The starting design is a 113-residue nanobody (VHH) modelled against alpha-ribazole phosphatase from Bacillota. All structures and effects described here are computed predictions, and none has been confirmed by experiment.

Target sequence: MRSKICLIRHGITEGNKHRLYYGHADIPLAEEGIASLKGLVERGIYPDGSNADFYTTGLRRTEQTMEIIYGKREHEILPQLKEMNFGDYEMKSHGELKVLDHYQTWKADKLGTLSPPNGESLQAFYKRIVRGFDDFEKKHMLKVLSMRHKSEEALSIIVCHGGTISAILESIYPKIKDNFYRWIPDPGHGYILYMEDEDVLGVEKF

Starting design: DVQLVESGGGLVQPGGSLRLSCAASESISRIRSLAWYRQGPGEQRELVAVIGSSGITGYADSVKGRFTISRDNAKNMVYLLMSNLRPEDTAVYYCNRYLYDPWGQGTQVTVSS

Here is the predicted structure of the unmutated complex.
């Protein structure tokens, strides 16, 4: 049974513009983020959502992004797919944090075992995302089975975050690289996963 | 969480070979990525090799071409075949899910003449 999973990174926020760490902080899209998404919609880069299932993480930036792209729709919230929790680093820049010894130690941690104070480590984040995506895939597979006698393929559309998308794709296509976040798409962009049953046959960036 | 137990370490001469095994307590068929890590004397733990559910592999530059990771989902096993071993490969080797902390005791590999 062929199906698709579409992962979309939310649009630009003020946090992106000011190079702030933010994950669980519930900030909205910036005005130019809204305008940029509308431009991407006009270019027709997004899959047709007529018969798709829709998901967000519940954070405002993902809700706004989905509404701009697909309009107001019923959707499910996947809170396990929220961005990394940066704890006490939330809403702070590198420039503000660079004088802190624990920040420098955290930045140098190649295995991702250390966490921001009151946050989560990269390993904890990866574990949460993999579990959350596994739980989501169970729902996706139920939809696939319900459509087994239809000519249309099941499509799930998840509006989420750069780190989330990177963790999902790294779990599927692991490489020992210098940069764990190599899969992060531009805001408003993402990937389509081409599925055969539970197997990922390929990935396409858009 | 799946328990993963490493074995197959030992003393080997430079240029020799060893095969490490990692036995899982339950099915690994739904675990997308599994990895081997190592920690040498006085060193930080480093990622050595990784394997995805599709069989895609990745290796640290220091072991590329000498080490081969594999998985057998039917037997719930992960393997690391190490060839052309060097003294620098002396370490405790750990198996876990990719980007997880090692949970087991590991298995000691000592490369010495």
């Amino acid at each position: 049974m062929r199906s698709k999973i579409c992962l979309i990174r939310h649009g630009i926020t003020e946090g992106n513009k000011h190079r702030l760490y933010y994950g669980h902080a519930d900030i909205p899209l910036a005005e130019e983020g809204i305008a940029s998404l509308k431009g991407l919609v006009e270019r027709g880069i997004y899959p047709d959502g007529s018969n798709a299932d829709f998901y967000t993480t519940g954070l405002r930036r993902t809700e706004q992004t989905m509404e701009i792209i697909y309009g107001k729709r019923e959707h499910e919230i996947l809170p396990q797919l929220k961005e990394m929790n940066f704890g006490d680093y939330e809403m702070k820049s590198h420039g503000e944090l660079k004088v802190l010894d624990h920040y420098q130690t955290w930045k140098a941690d190649k295995l991702g075992t250390l966490s921001p104070p009151n946050g989560e480590s990269l390993q904890a984040f990866y574990k949460r995302i993999v579990r959350g995506f596994d739980d989501f895939e169970k729902k996706h597979m139920l939809k696939v089975l319900s459509m087994r006698h239809k000519s249309e393929e099941a499509l799930s559309i998840i509006v989420c975050h750069g780190g989330t998308i990177s963790a999902i794709l790294e779990s599927i296509y692991p490489k020992i690289k210098d940069n764990f976040y190599r899969w992060i798409p531009d805001p408003g962009h993402g990937y389509i996963l081409y599925m055969e049953d539970e197997d990922v046959l390929g990935v396409e960036k858009f | 969480d799946v328990q993963l137990v490493e074995s197959g370490g030992g003393l080997v001469q430079p240029g020799g070979s060893l095969r490490l095994s990692c036995a899982a307590s339950e099915s690994i068929s739904r675990i997308r990525s599994l990895a081997w890590y190592r920690q040498g004397p006085g060193e930080q733990r480093e990622l050595v090799a990784v394997i995805g559910s599709s069989g895609i592999t990745g290796y640290a530059d220091s072991v590329k071409g000498r080490f081969t990771i594999s998985r057998d989902n039917a037997k719930n096993m992960v393997y690391l075949l190490m060839s052309n071993l060097r003294p620098e490969d002396t370490a405790v080797y750990y198996c876990n899910r990719y980007l997880y902390d090692p949970w087991g005791q590991g298995t000691q590999v000592t490369v010495s003449s």

Residues are numbered sequentially along each chain, not by an antibody scheme. The nanobody sits across target helices and their neighbouring loops. In CDR1, Arg30 and Arg32 form salt bridges with target Glu198 and Glu137, and Ser33 hydrogen-bonds to the backbone of target Ser171. In CDR2, Val50 and Ile56 lie against the target loop containing Tyr173, Pro174 and Ile176. CDR3 residues Tyr98 to Asp101 meet target Gln123, Tyr126, Lys127, Glu170 and Phe180, while framework residues contact target Leu111, Lys127, Arg131 and Ile176.

Every mutation is in the nanobody. Each mutant is built on, and compared with, the parent sequence, meaning the best design up to that point.

## Mutant 1: L99V

When L99V is introduced into the parent sequence, predicted binding declines sharply. Leu99 in CDR3 rests against the aromatic rings of target Tyr126 and Phe180, whereas the valine mutant cannot be placed reliably on the target. Valine is also hydrophobic, but it is shorter and branches next to the backbone, so it may not reach these rings.

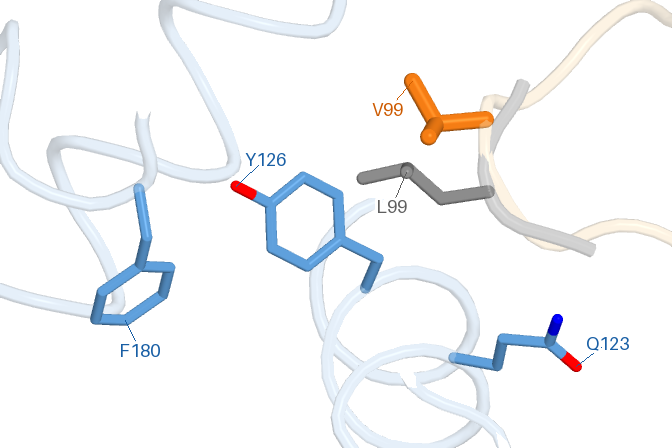
L99V is shown near target Gln123, Tyr126 and Phe180, with the old side chain gray, the new one orange and target residues blue. Throughout, dashed lines are the polar contacts of just the one model drawn; the discussion ignores those that don't recur across predictions.

## Mutant 2: L99G

Predicted affinity following L99G turns out far lower, and no dependable binding geometry emerges. Glycine leaves no side chain to cover target Tyr126 and Phe180, and it probably loosens CDR3 as well.

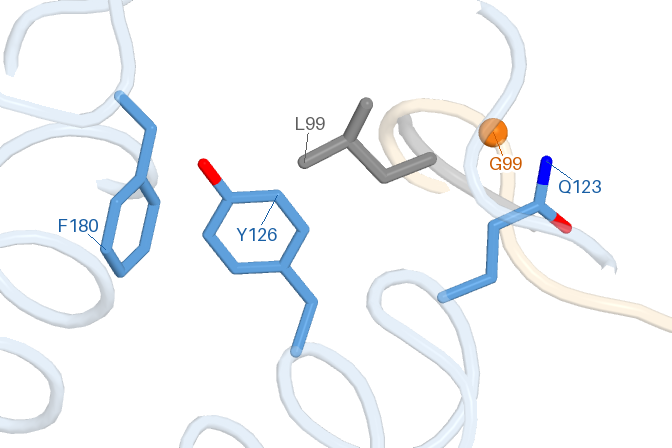
L99G is shown near target Gln123, Tyr126 and Phe180.

## Mutant 3: S33T+L99E

S33T+L99E is expected to weaken binding greatly, and the mutant's placement is uncertain. Threonine keeps a hydroxyl but adds a methyl where Ser33 meets target Ser171 and Pro174. Glutamate brings a charge to the aromatic patch that leucine covered, which is plausibly costly, although the two effects cannot be separated.

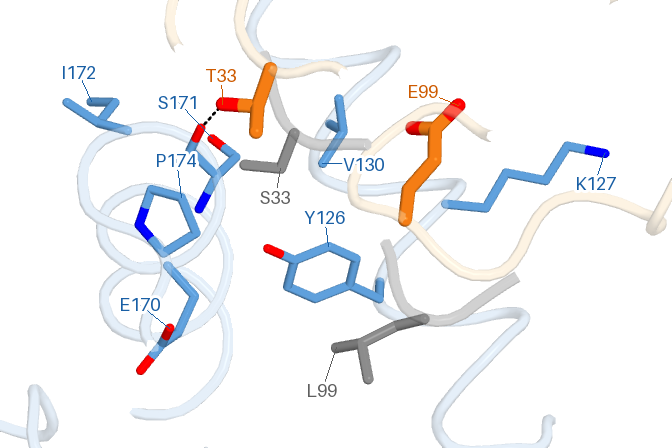
S33T+L99E is shown among target residues including Tyr126, Ser171 and Pro174.

## Mutant 4: Y98E

Following Y98E, the nanobody is predicted to bind much more weakly, with no well-defined complex. Tyr98 in CDR3 lies against target Glu170 and Pro174 and hydrogen-bonds to Glu170 and the Lys175 backbone. Glutamate lacks the ring and is likely to be repelled by Glu170.

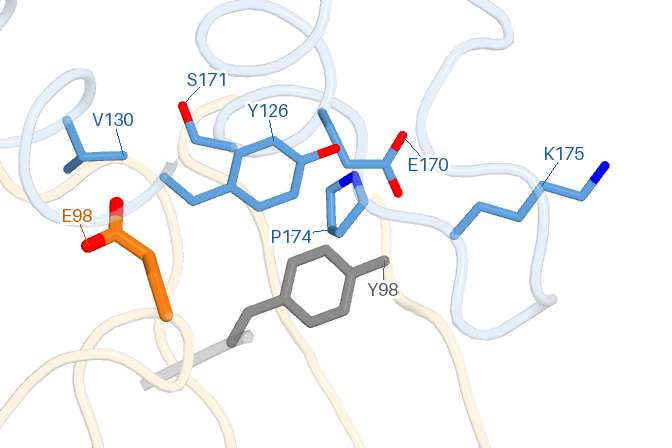
Y98E is shown among target residues including Glu170, Pro174 and Lys175.

## Mutant 5: R32V

In the R32V mutant, the modelled association is far weaker than in the parent sequence, and its geometry is unresolved. Arg32 in CDR1 pairs with target Glu137 and leans on Ser171. Valine has neither the charge nor the reach for that salt bridge, which probably accounts for the loss.

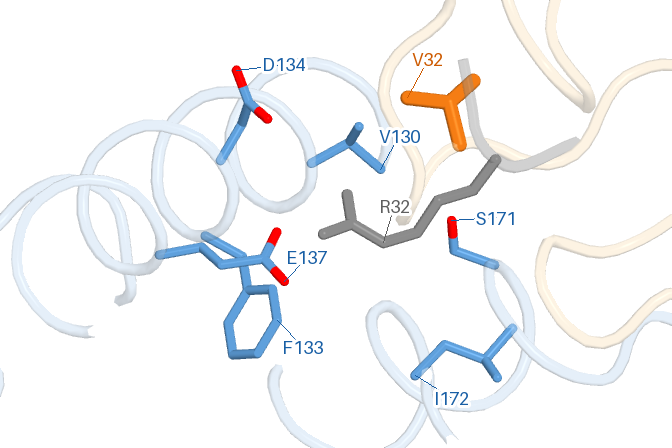
R32V is shown among target residues including Asp134, Glu137 and Ser171.

## Mutant 6: S33A+Y98V

When S33A+Y98V is introduced, computed binding falls steeply and the nanobody has no reliable position. The pair removes the hydroxyl facing target Ser171 along with the ring and hydroxyl facing target Glu170 and Pro174. Either loss could be responsible.

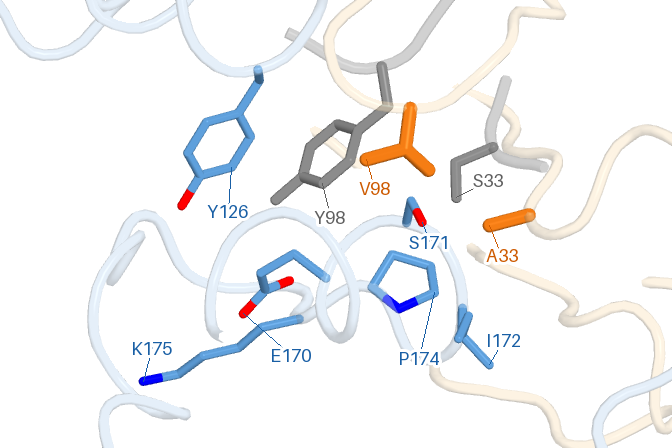
S33A+Y98V is shown among target residues including Glu170, Ser171 and Pro174.

## Mutant 7: L99H+D101T

Predicted affinity following L99H+D101T turns out lower, again without a trustworthy arrangement. Histidine is more polar and rigid than leucine and may fit poorly against target Tyr126 and Phe180. Asp101 in CDR3 bonds to target Gln123 through its backbone, which threonine could in principle preserve, but neither mutation is isolated here.

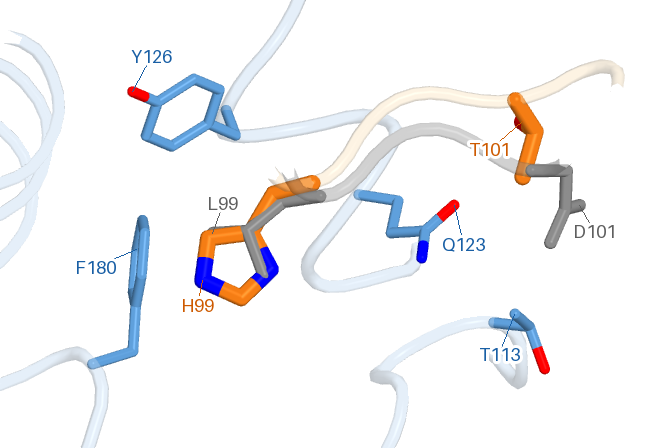
L99H+D101T is shown near target Thr113, Gln123, Tyr126 and Phe180.

## Mutant 8: S33G

S33G is expected to weaken binding, and it leaves the complex poorly defined. Ser33 hydrogen-bonds to the target Ser171 backbone and touches Pro174. The decline with glycine alone suggests that this small polar side chain helps seat CDR1.

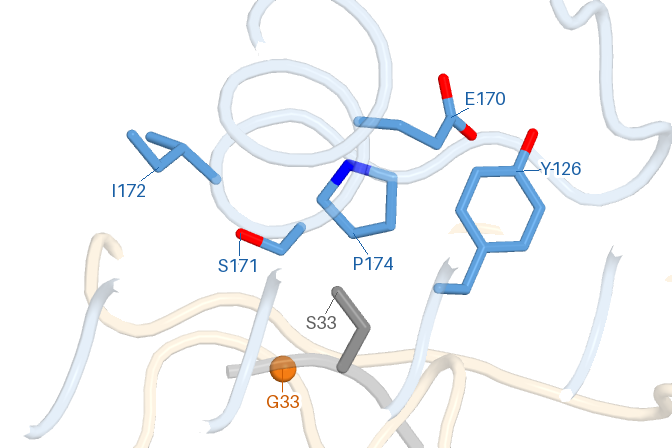
S33G is shown among target residues including Ser171 and Pro174.

## Mutant 9: L99M+Y100Q

Following L99M+Y100Q, the nanobody is predicted to bind more strongly. Leu99 contacts target Tyr126 and Phe180, while Met99 contacts Tyr126 and Leu122. Tyr100 rests on target Lys127, whereas Gln100 only grazes Lys127 and Gln123. Methionine's long, flexible, nonpolar chain may suit this hydrophobic patch, but the gain cannot be assigned to either mutation alone. Both enter the parent sequence.

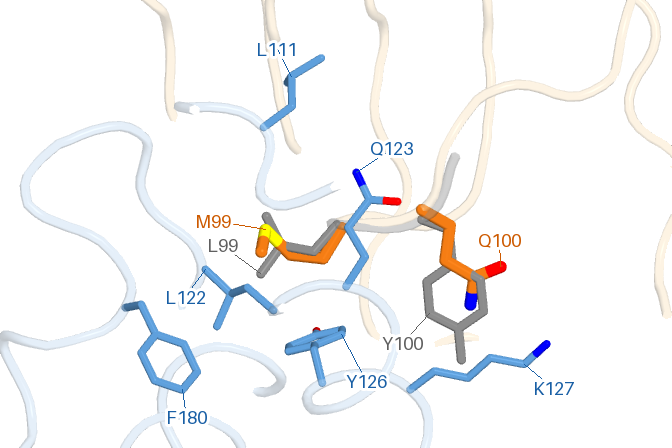
L99M+Y100Q is shown among target residues including Leu122, Tyr126, Lys127 and Phe180.

## Mutant 10: I51R

In the I51R mutant, the modelled association is weaker than in the parent sequence. Ile51 in CDR2 only brushes target Pro174, and Arg51 makes no lasting contact. The contacts do not explain the decline, though isoleucine may support the nanobody's own fold.

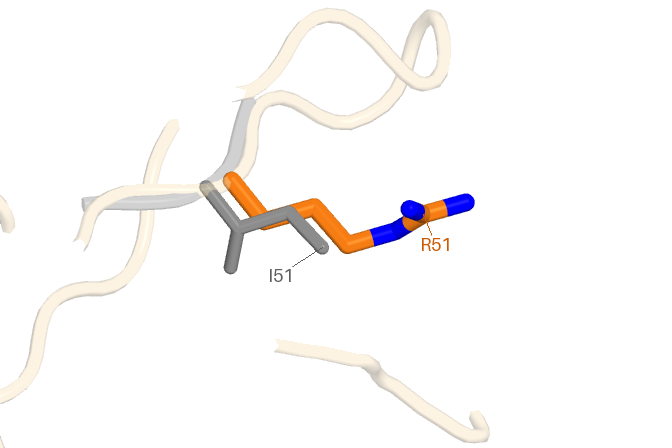
I51R is shown, with no target residue close enough to be drawn.

## Mutant 11: G52S

When G52S is introduced, predicted binding improves. Gly52 in CDR2 scarcely reaches target Pro174, whereas serine settles against its ring. The small side chain probably fills a gap without crowding the target loop. G52S is carried forward.

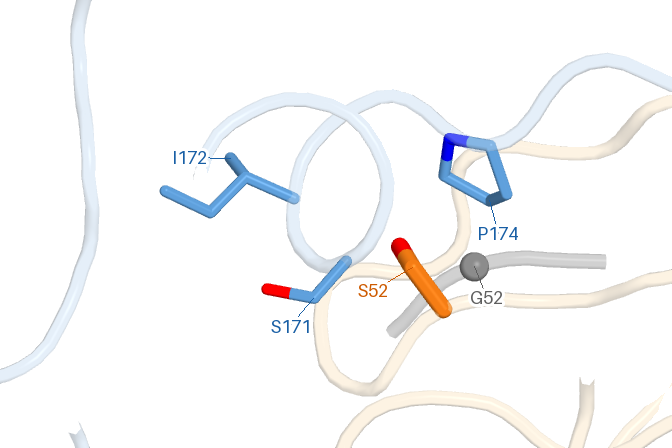
G52S is shown near target Ser171, Ile172 and Pro174.

## Mutant 12: G58Y

Predicted affinity following G58Y turns out lower. Gly58 in CDR2 lightly touches target Pro174 and Ile176. Tyrosine instead lies on target Lys175, and the nanobody shifts. Its Arg30 and Arg97 gain salt bridges with target Glu198 and Asp134, and its Arg32 gains contact with target Ile172. However, Arg32 loses target Phe133 and Asp134, and framework Leu47 loses target Ile176. The ring appears too bulky for the original seating.

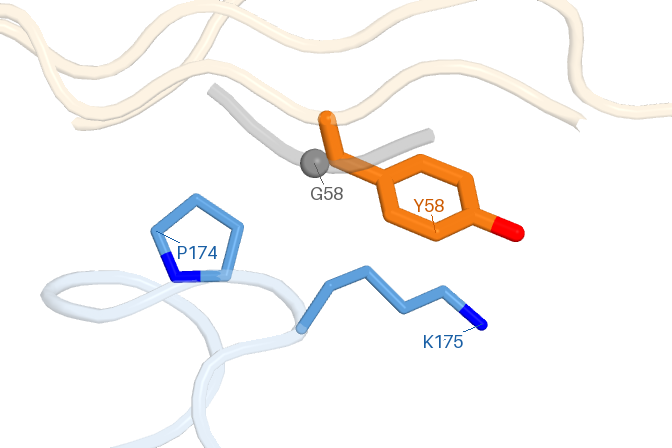
G58Y is shown near target Pro174 and Lys175.

## Mutant 13: S52A+M99G

S52A+M99G is expected to weaken binding severely, and no credible arrangement results. Alanine removes the serine hydroxyl beside target Pro174. Glycine removes the methionine that, in the current parent sequence, spans target Leu122, Tyr126 and Phe180. The earlier L99G result suggests that glycine could suffice for the loss, so the effect of alanine remains unknown.

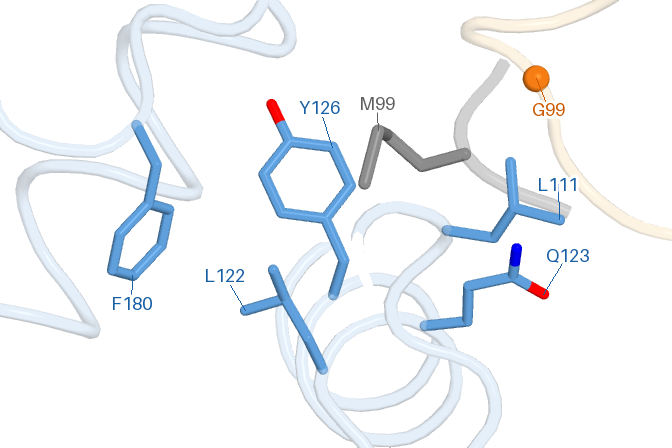
M99G is shown among target residues including Leu122, Tyr126 and Phe180.

## Mutant 14: D101Y

Following D101Y, the nanobody is predicted to bind more weakly. Tyr101 keeps the backbone hydrogen bond to target Gln123 and adds contact with target Leu111 and Thr113. These contacts do not explain the decline, and they show that touching more of the target need not help.

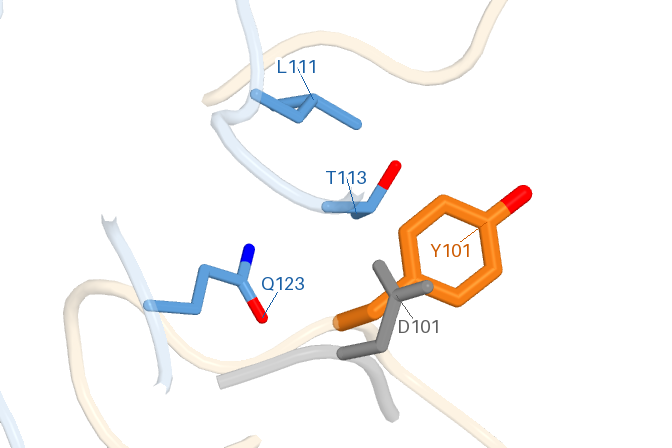
D101Y is shown near target Leu111, Thr113 and Gln123.

## Mutant 15: G58S

In the G58S mutant, the modelled association is stronger than in the parent sequence. Where glycine makes only glancing contact, serine sits against target Lys175 and Ile176 and hydrogen-bonds to the Ile176 backbone. Unlike tyrosine, it seems small enough to fit while giving the loop a polar partner. G58S joins the parent sequence.

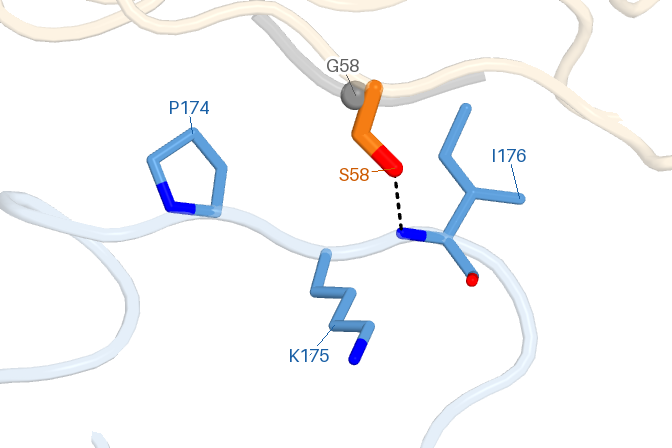
G58S is shown near target Pro174, Lys175 and Ile176.

## Mutant 16: Q100D

When Q100D is introduced, predicted binding holds roughly steady. Gln100 by now rests on target Lys127, and aspartate keeps that contact and adds a salt bridge. Nanobody Met99 gains contact with target Gln123, while nanobody Arg32 loses target Ser171. The new ion pair may barely repay the cost of shedding water. The parent sequence keeps Gln100.

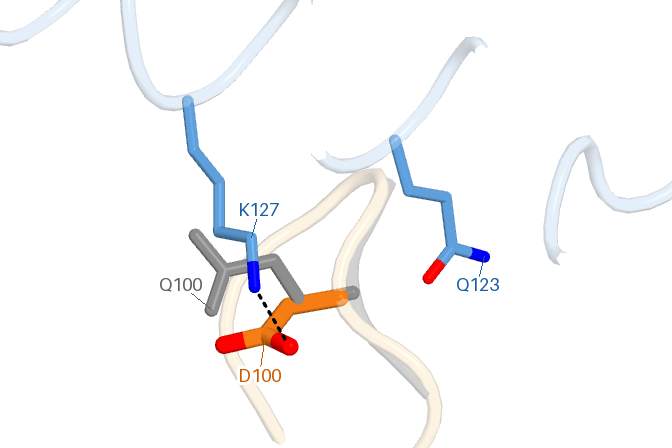
Q100D is shown near target Gln123 and Lys127.

## The resulting design

The best design carries G52S+G58S+L99M+Y100Q. It is predicted to bind far better than the starting design, and its interface is modelled with confidence.

Final sequence: DVQLVESGGGLVQPGGSLRLSCAASESISRIRSLAWYRQGPGEQRELVAVISSSGITSYADSVKGRFTISRDNAKNMVYLLMSNLRPEDTAVYYCNRYMQDPWGQGTQVTVSS

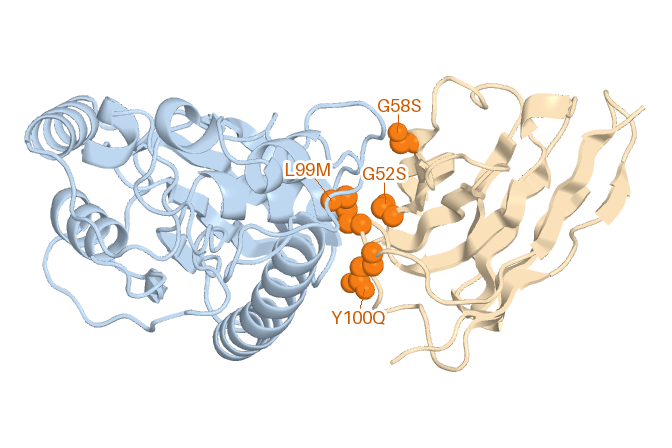
The final complex is shown with the target pale blue, the nanobody pale orange and the side chains that differ from the start as orange spheres.

The predictions favor a long, nonpolar side chain at nanobody position 99, where methionine covers target Leu122, Tyr126 and Phe180. They favor keeping Tyr98, which combines a ring and a hydrogen bond at target Glu170 and Pro174. They also favor Arg32, which in the final complex pairs with target Asp134 and Glu137 while lying along Val130, Phe133 and Ser171.

Along the target stretch from Ser171 to Ile176, small polar residues are preferred: serines at nanobody positions 33 and 58 bond to the target backbone, and Ser52 fits against Pro174. Nanobody Leu47, Val50 and Ile56 supply nonpolar contact around them, and nanobody Asp61 pairs with target Lys177, although these positions were not varied. Position 100 accepts glutamine or aspartate about equally.

The predictions argue against shortening the side chain at 99, placing an acid at 98, and removing Arg32 or the Ser33 side chain. They also disfavor arginine at 51 and tyrosine at 58 or 101, even where the larger residue makes new contacts.